# Mutations in a nanobody designed against a T9SS type A sorting domain-containing protein

The target was a bacterial T9SS type A sorting domain-containing protein.

Target sequence: MVDAARPNPFATRTSIRLTLDAAAAVDVGVYDLAGRRLATLHAGPLAIGVHTFDWDGRPDDGGAVRSGVYFVRAGVVGHPATTQKLVMVRGD

Starting nanobody, numbered sequentially along the chain: DVQLQESGGGLVQAGGSLRLSCAASGSVSNFAVMGWWRQAPGKEREFVARILSGGSTKLADSVKGRFTISIDSAENTLALQMNRLKPEDTAVYYCFARFYRSYWGQGTQVTVSS

This is the structural model for those sequences.
């Protein structure tokens, strides 16, 4: 289960907390409103417990860092995916 | 904490080759993403290449066909093979990895003379 990101909204960095009740293979990604995958925060097995992932709003492939609405999705093998909204606000 | 150390930079003539390496303190198989970014004087840091934990790679259009990114599991390193180098490739090259958070190396200078 993925908890709400903190801080959210965020300007430079946010933390996403995932809690596992058993060891599992996990995929954690960040997506834009069009459903494009912008970043991989984790892919592979994780132990039982709480895992915290930081994201600085930068796409993995060098796209622009832009204010907007994004979604973090955690896919855990054997469980329904969970999603949380992220709001990035680039101050000027 | 993950520590990243680049090596292999230097001065090379246009058309030449260099191989950059990035040694990591954690197992490279555990990283969600590893990659290379570069920064030329007066410019923003720009994407060069990345490799995902499953082996999928992506390269910037400006380096496709000339650069290759790979992981050497035995040496626990990320590599960037740079062929047919151009003066425009002159930059500081940074190793990047994500393992719970983003980590950056200190950078290695690549200078391509005409």
């Amino acid at each position: 289960m993925v908890d709400a990101a903190r801080p959210n909204p965020f300007a430079t960095r946010t933390s996403i907390r995932l809690t596992l009740d058993a060891a599992a293979a996990v995929d954690v990604g960040v997506y834009d409103l069009a459903g494009r995958r912008l970043a991989t925060l984790h892919a592979g097995p994780l132990a039982i417990g709480v895992h915290t992932f930081d994201w600085d709003g930068r796409p993995d492939d060098g796209g622009a860092v832009r204010s907007g609405v994004y979604f973090v999705r955690a896919g855990v093998v054997g469980h329904p995916a969970t999603t949380q909204k992220l709001v990035m606000v680039r101050g000027d | 904490d993950v520590q990243l150390q680049e090596s292999g930079g230097g001065l090379v003539q246009a058309g030449g080759s260099l191989r950059l390496s990035c040694a990591a303190s954690g197992s490279v198989s555990n990283f969600a993403v590893m990659g290379w970014w570069r920064q030329a004087p007066g410019k923003e840091r720009e994407f060069v290449a990345r490799i995902l934990s499953g082996g999928s790679t992506k390269l910037a259009d400006s380096v496709k066909g000339r650069f290759t990114i790979s992981i050497d599991s035995a040496e626990n390193t990320l590599a960037l093979q740079m062929n047919r180098l151009k003066p425009e490739d002159t930059a500081v090259y940074y190793c990047f990895a994500r393992f719970y958070r983003s980590y950056w190396g200190q950078g290695t200078q690549v200078t391509v003379s005409s």

All structures and effects on binding described here were computed, not measured.

## K58R/R98L/Y100F

This mutant was a far poorer predicted binder than the starting design. Originally, framework K58 formed a salt bridge with target D61. In CDR3, R98 paired with target D60, lay against L41 and hydrogen-bonded to the T40 backbone, while Y100 engaged target H51, F53 and the D54 backbone. The mutant could not be placed reliably, and no single mutation could be blamed, although leucine can make neither of R98's polar interactions.

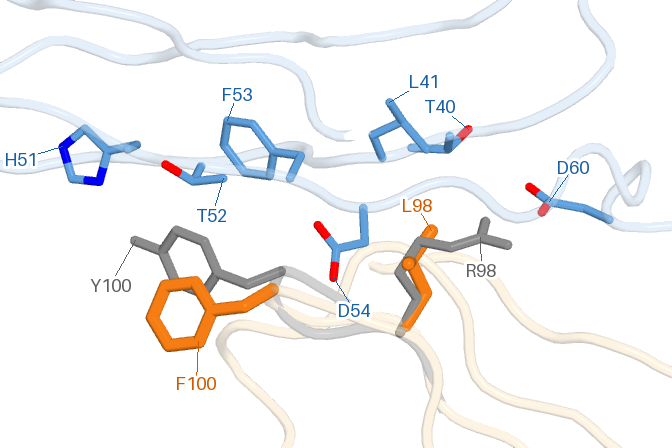
R98L and Y100F overlaid on the earlier pose near target T40, L41, H51, F53 and D60, with old side chains gray, new ones orange and target residues blue. Throughout, dashed lines are the polar contacts of just the one model drawn; a bond that most other predictions lack is treated as absent in the text.

## A32Y

Predicted affinity fell sharply with A32Y. The CDR1 alanine had rested against target T40 and H42, whereas the tyrosine mutant had no dependable binding mode. There was probably too little room for an aromatic ring.

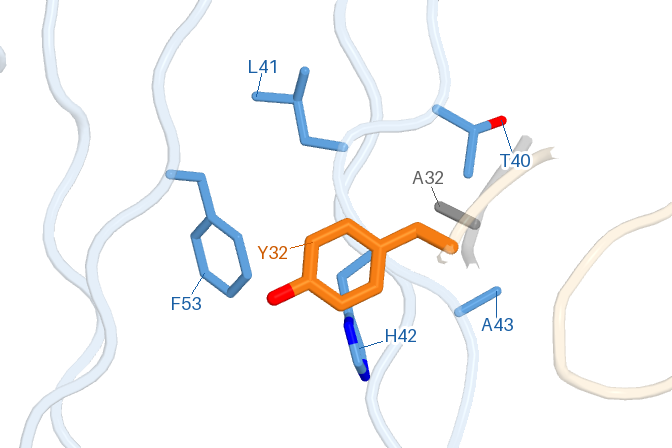
A32Y beside target T40, L41, H42, A43 and F53.

## S53T/R98W

Together, these mutations were predicted to impair binding severely. S53 in CDR2 had only grazed target A43, so replacing the well-connected R98 with a bulky, uncharged ring seemed the likelier cause. No trustworthy complex emerged, and the starting design was retained.

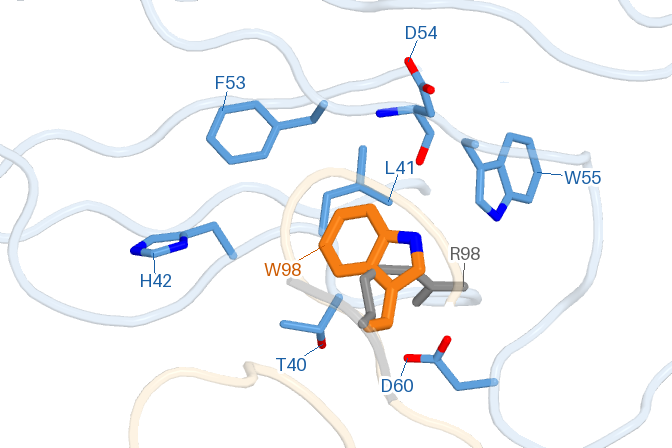
R98W overlaid on the earlier pose near target T40, L41, D54, W55 and D60.

## S53V

S53V was predicted to improve binding. Valine turned the serine's marginal contact with target A43 into proper packing, a nonpolar pairing that apparently outweighed the lost contact between binder A32 and target H42. This mutant became the working design.

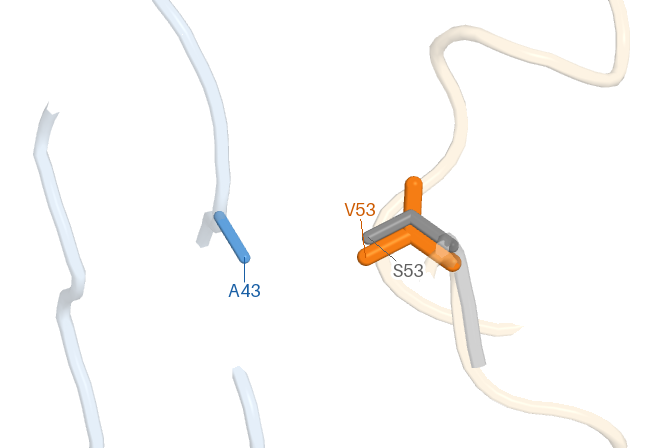
S53V next to target A43.

## R101S

Predicted affinity was higher with R101S, which was carried forward. The CDR3 arginine had leaned against target D54 without forming a salt bridge. Serine made a hydrogen bond to it instead, suggesting that a short donor suited this pose.

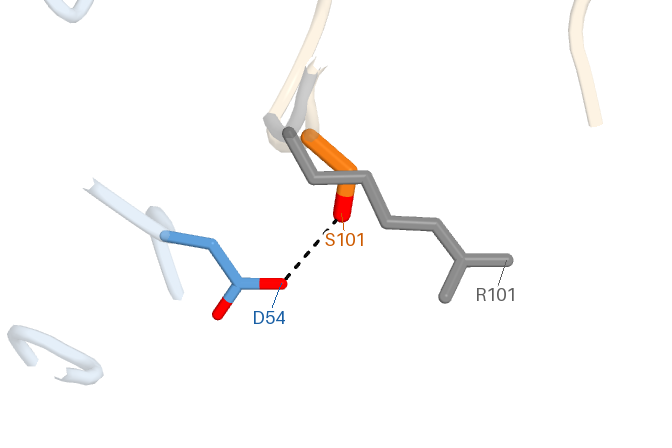
R101S next to target D54.

## N30R/F99Y/Y100N

This mutant was a much poorer predicted binder than the working design. Binder positions 30 and 99 made no persistent contact before or after mutation. N100 kept the backbone hydrogen bond to target D54 and the contact with F53, but lost the tyrosine's hydrogen bond and packing with H51. Binder R50 also left target D60, while A32 regained H42. The smaller, polar residue at 100 was a plausible but untested cause.

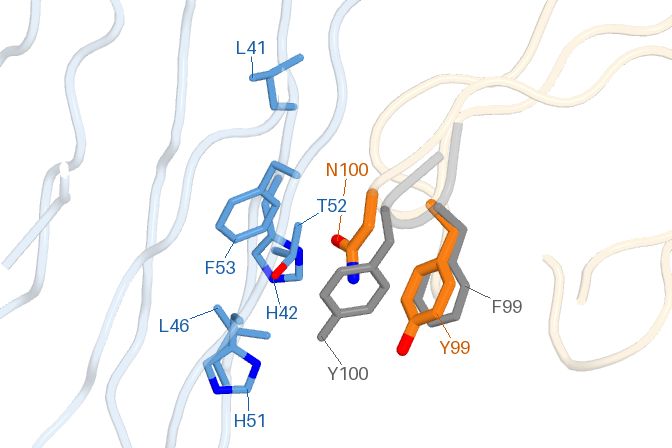
Y100N and F99Y near target L41, H42, L46, H51 and F53.

## F99Q

Predicted binding was greatly impaired by F99Q. The CDR3 phenylalanine had no lasting target contact, and glutamine merely brushed target L41 and H42, while binder A32 regained H42. These contacts did not explain the decline.

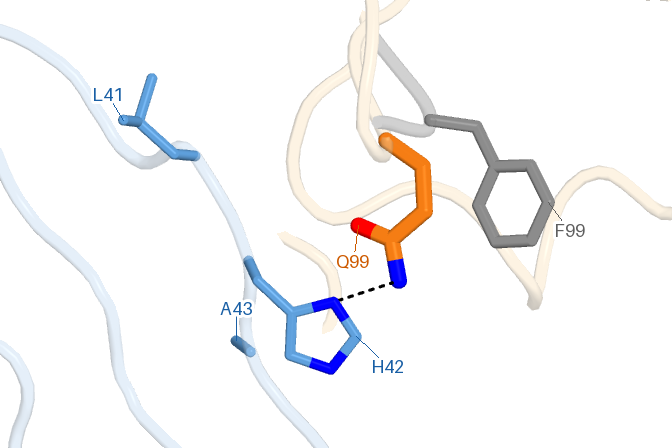
F99Q beside target L41, H42 and A43.

## R98N

R98N gave a far poorer predicted binder, with no reliable placement on the target. Asparagine can donate hydrogen bonds, but it lacks the charge to pair with target D60 and probably the reach to span L41 and the T40 backbone as arginine had.

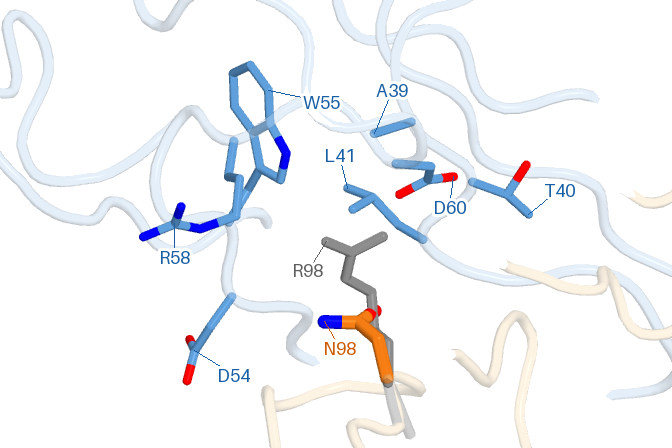
R98N overlaid on the earlier pose near target T40, L41, R58 and D60.

## L52I

Predicted affinity was lower with L52I. The CDR2 leucine had lightly touched target T40 and D60, and isoleucine kept only the T40 contact. Binder V33 gained packing with T40, but V53 lost A43. Branching nearer the backbone may have shifted the loop.

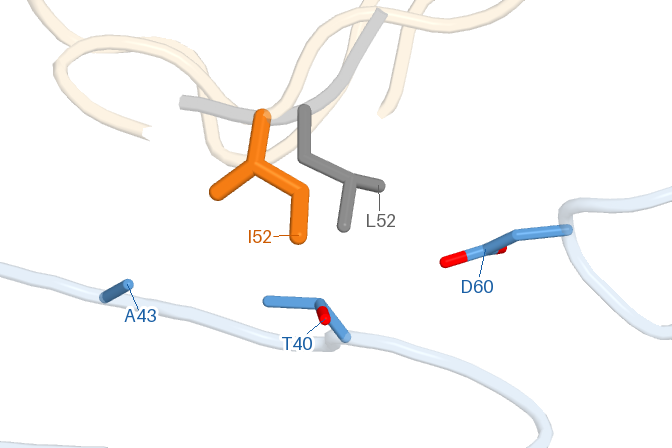
L52I near target T40, A43 and D60.

## R98A

R98A was predicted to impair binding severely and yielded no credible complex. Alanine removed the groups that had engaged target T40, L41 and D60. Because so small a residue is unlikely to clash, the result pointed to arginine's own interactions as an anchor.

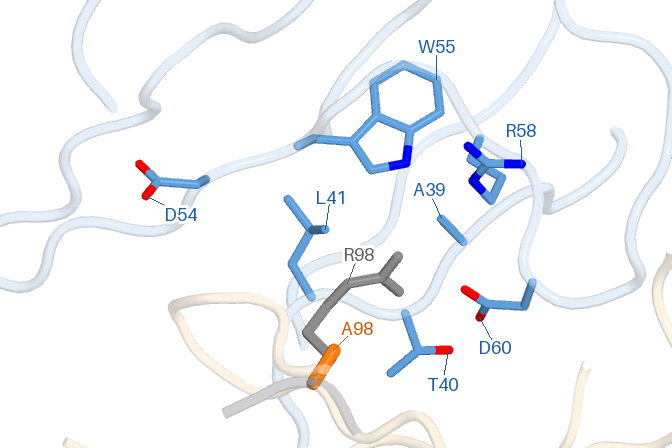
R98A overlaid on the earlier pose near target T40, L41, R58 and D60.

## L52A

With L52A, predicted affinity was much lower. The leucine's faint contacts with target T40 and D60 disappeared, as did the packing of binder V33 against D60. A long side chain at 52 may have supported its neighbors. The working design remained S53V/R101S.

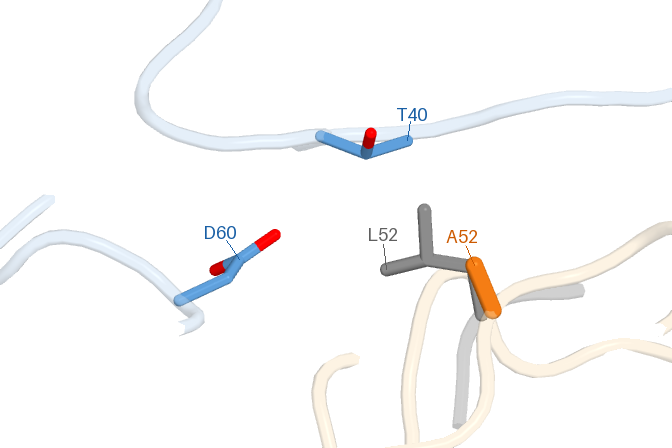
L52A near target T40 and D60.

## F99Q/Y100F/S101R

This combination was predicted to improve binding and became the working design. Q99 now lay against target H42 and hydrogen-bonded to both H42 and the A43 backbone. F100 gave up H51 but contacted target H42, L46 and F53, and added a backbone hydrogen bond with L41 to the one with D54. The restored R101 rested against D54 in place of serine's hydrogen bond.

Elsewhere, binder R50 exchanged its contact with target D60 for a salt bridge to D61, R98 gained a salt bridge to D56, and A32 regained H42. Binder W37 and V53 lost target G62 and A43, respectively. Since F99Q alone had been strongly unfavorable, its effect seemed to depend on its neighbors. Removing the tyrosine hydroxyl may have let CDR3 resettle, but no mutant isolated that change.

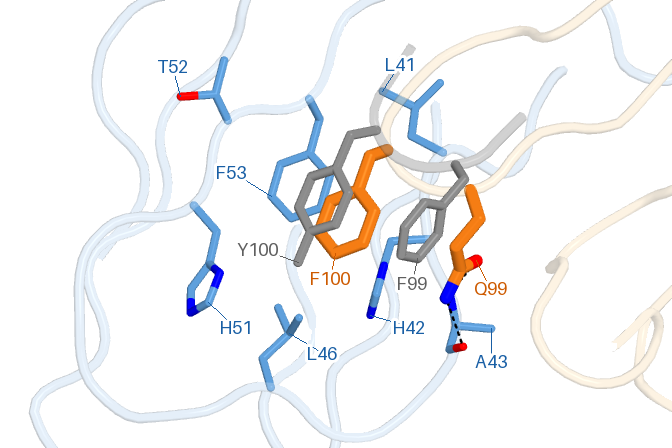
Y100F and F99Q near target L41, H42, A43, L46, H51 and F53.

## R50N/R101H

The double mutant was a far poorer predicted binder. R50 in CDR2 had formed a salt bridge with target D61, and R101 had contacted D54, but no convincing pose remained after their replacement. As serine had earlier served at 101, the lost charge at 50 was the stronger suspect, though histidine could not be excluded.

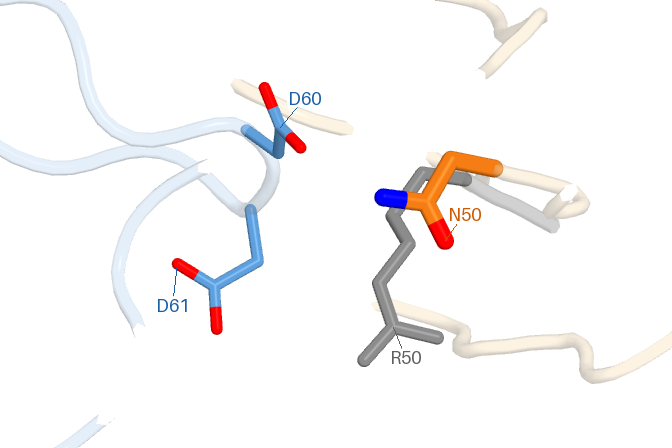
R50N near target D60 and D61.

## F100V

Predicted affinity dropped steeply with F100V, and the binding mode became uncertain. Short, branched valine probably could not cover the surface that phenylalanine had occupied on target H42, L46 and F53, which may also have unsettled the backbone hydrogen bonds with L41 and D54.

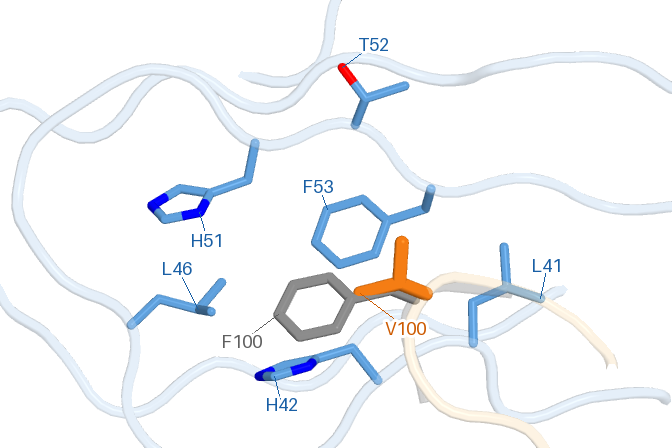
F100V near target L41, H42, L46 and F53.

## L52R/F100M

L52R/F100M was a better predicted binder and replaced the working design. Where leucine had scarcely reached target D60, R52 formed a salt bridge. M100 lost target L46 but kept H42, F53 and both backbone hydrogen bonds, so an aromatic ring appeared dispensable if the side chain was long and nonpolar. The new charge pair plausibly drove the gain, although the mutations were not tested separately.

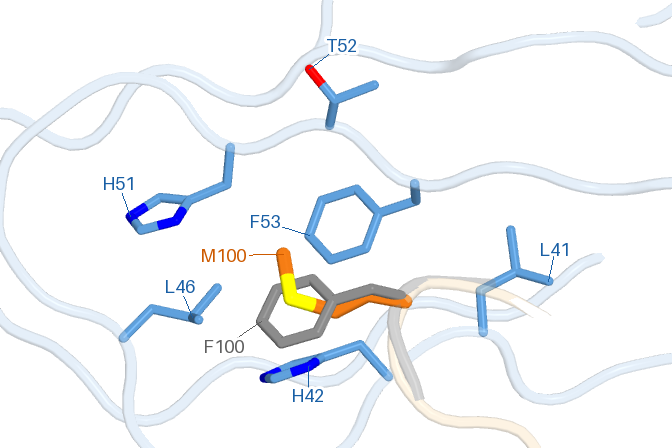
F100M near target L41, H42, L46 and F53.

## F96Y/S102A

These CDR3 mutations were predicted to impair binding greatly and were not retained. F96 had skimmed target R58, whereas Y96 hydrogen-bonded to D60, and A102 lost the serine's slight contact with target D56. Binder R50 gained packing with D61, but R52 lost its salt bridge to D60. The tyrosine may have displaced the arginine from that carboxylate, though S102A could also have contributed.

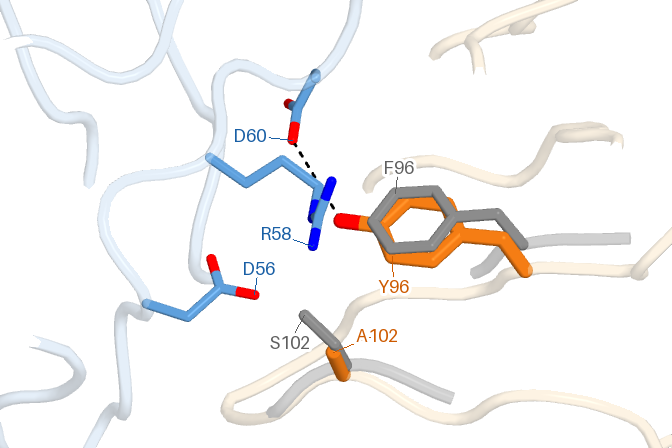
F96Y and S102A near target D56, R58 and D60.

## The final design

The best design carried L52R/S53V/F99Q/Y100M, with R101 restored. It was a far better predicted binder than the starting nanobody, and its interface was modelled with confidence.

Final sequence: DVQLQESGGGLVQAGGSLRLSCAASGSVSNFAVMGWWRQAPGKEREFVARIRVGGSTKLADSVKGRFTISIDSAENTLALQMNRLKPEDTAVYYCFARQMRSYWGQGTQVTVSS

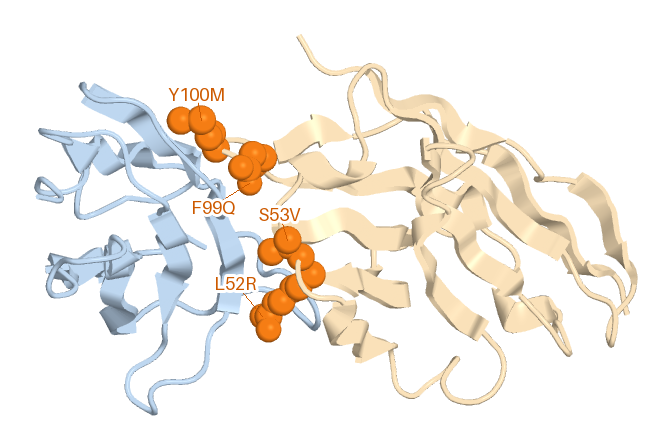
The whole final complex, with the target pale blue, the binder pale orange and side chains that differ from the start as orange spheres.

## What the predictions favored

At the target's acidic loop, the predictions favored long, positively charged binder side chains: R52 and R98 paired with D60, and R50 and K58 with D61. R98 finally also contacted target L41 and the R58 backbone, and every mutant that replaced it lost a reliable pose. Binder V33, W37, F47 and W104 added packing along the same loop.

At the target's strands, they favored a long nonpolar residue, methionine or phenylalanine, at binder position 100, lying against H42 and F53 with its backbone bonded to L41 and D54. Glutamine at 99 supplied hydrogen bonds to target H42 and A43, but only after its neighbors changed. Position 32 was better kept small, and 101 accepted serine or arginine in different backgrounds. Valine at 53 helped early, although its packing with target A43 did not persist.

The predictions disfavored replacing R98, adding bulk at 32, and shortening the side chain at 52 or 100. Mutants that gave up a salt bridge to target D60 or D61 also fared poorly, even when a new hydrogen bond appeared in exchange.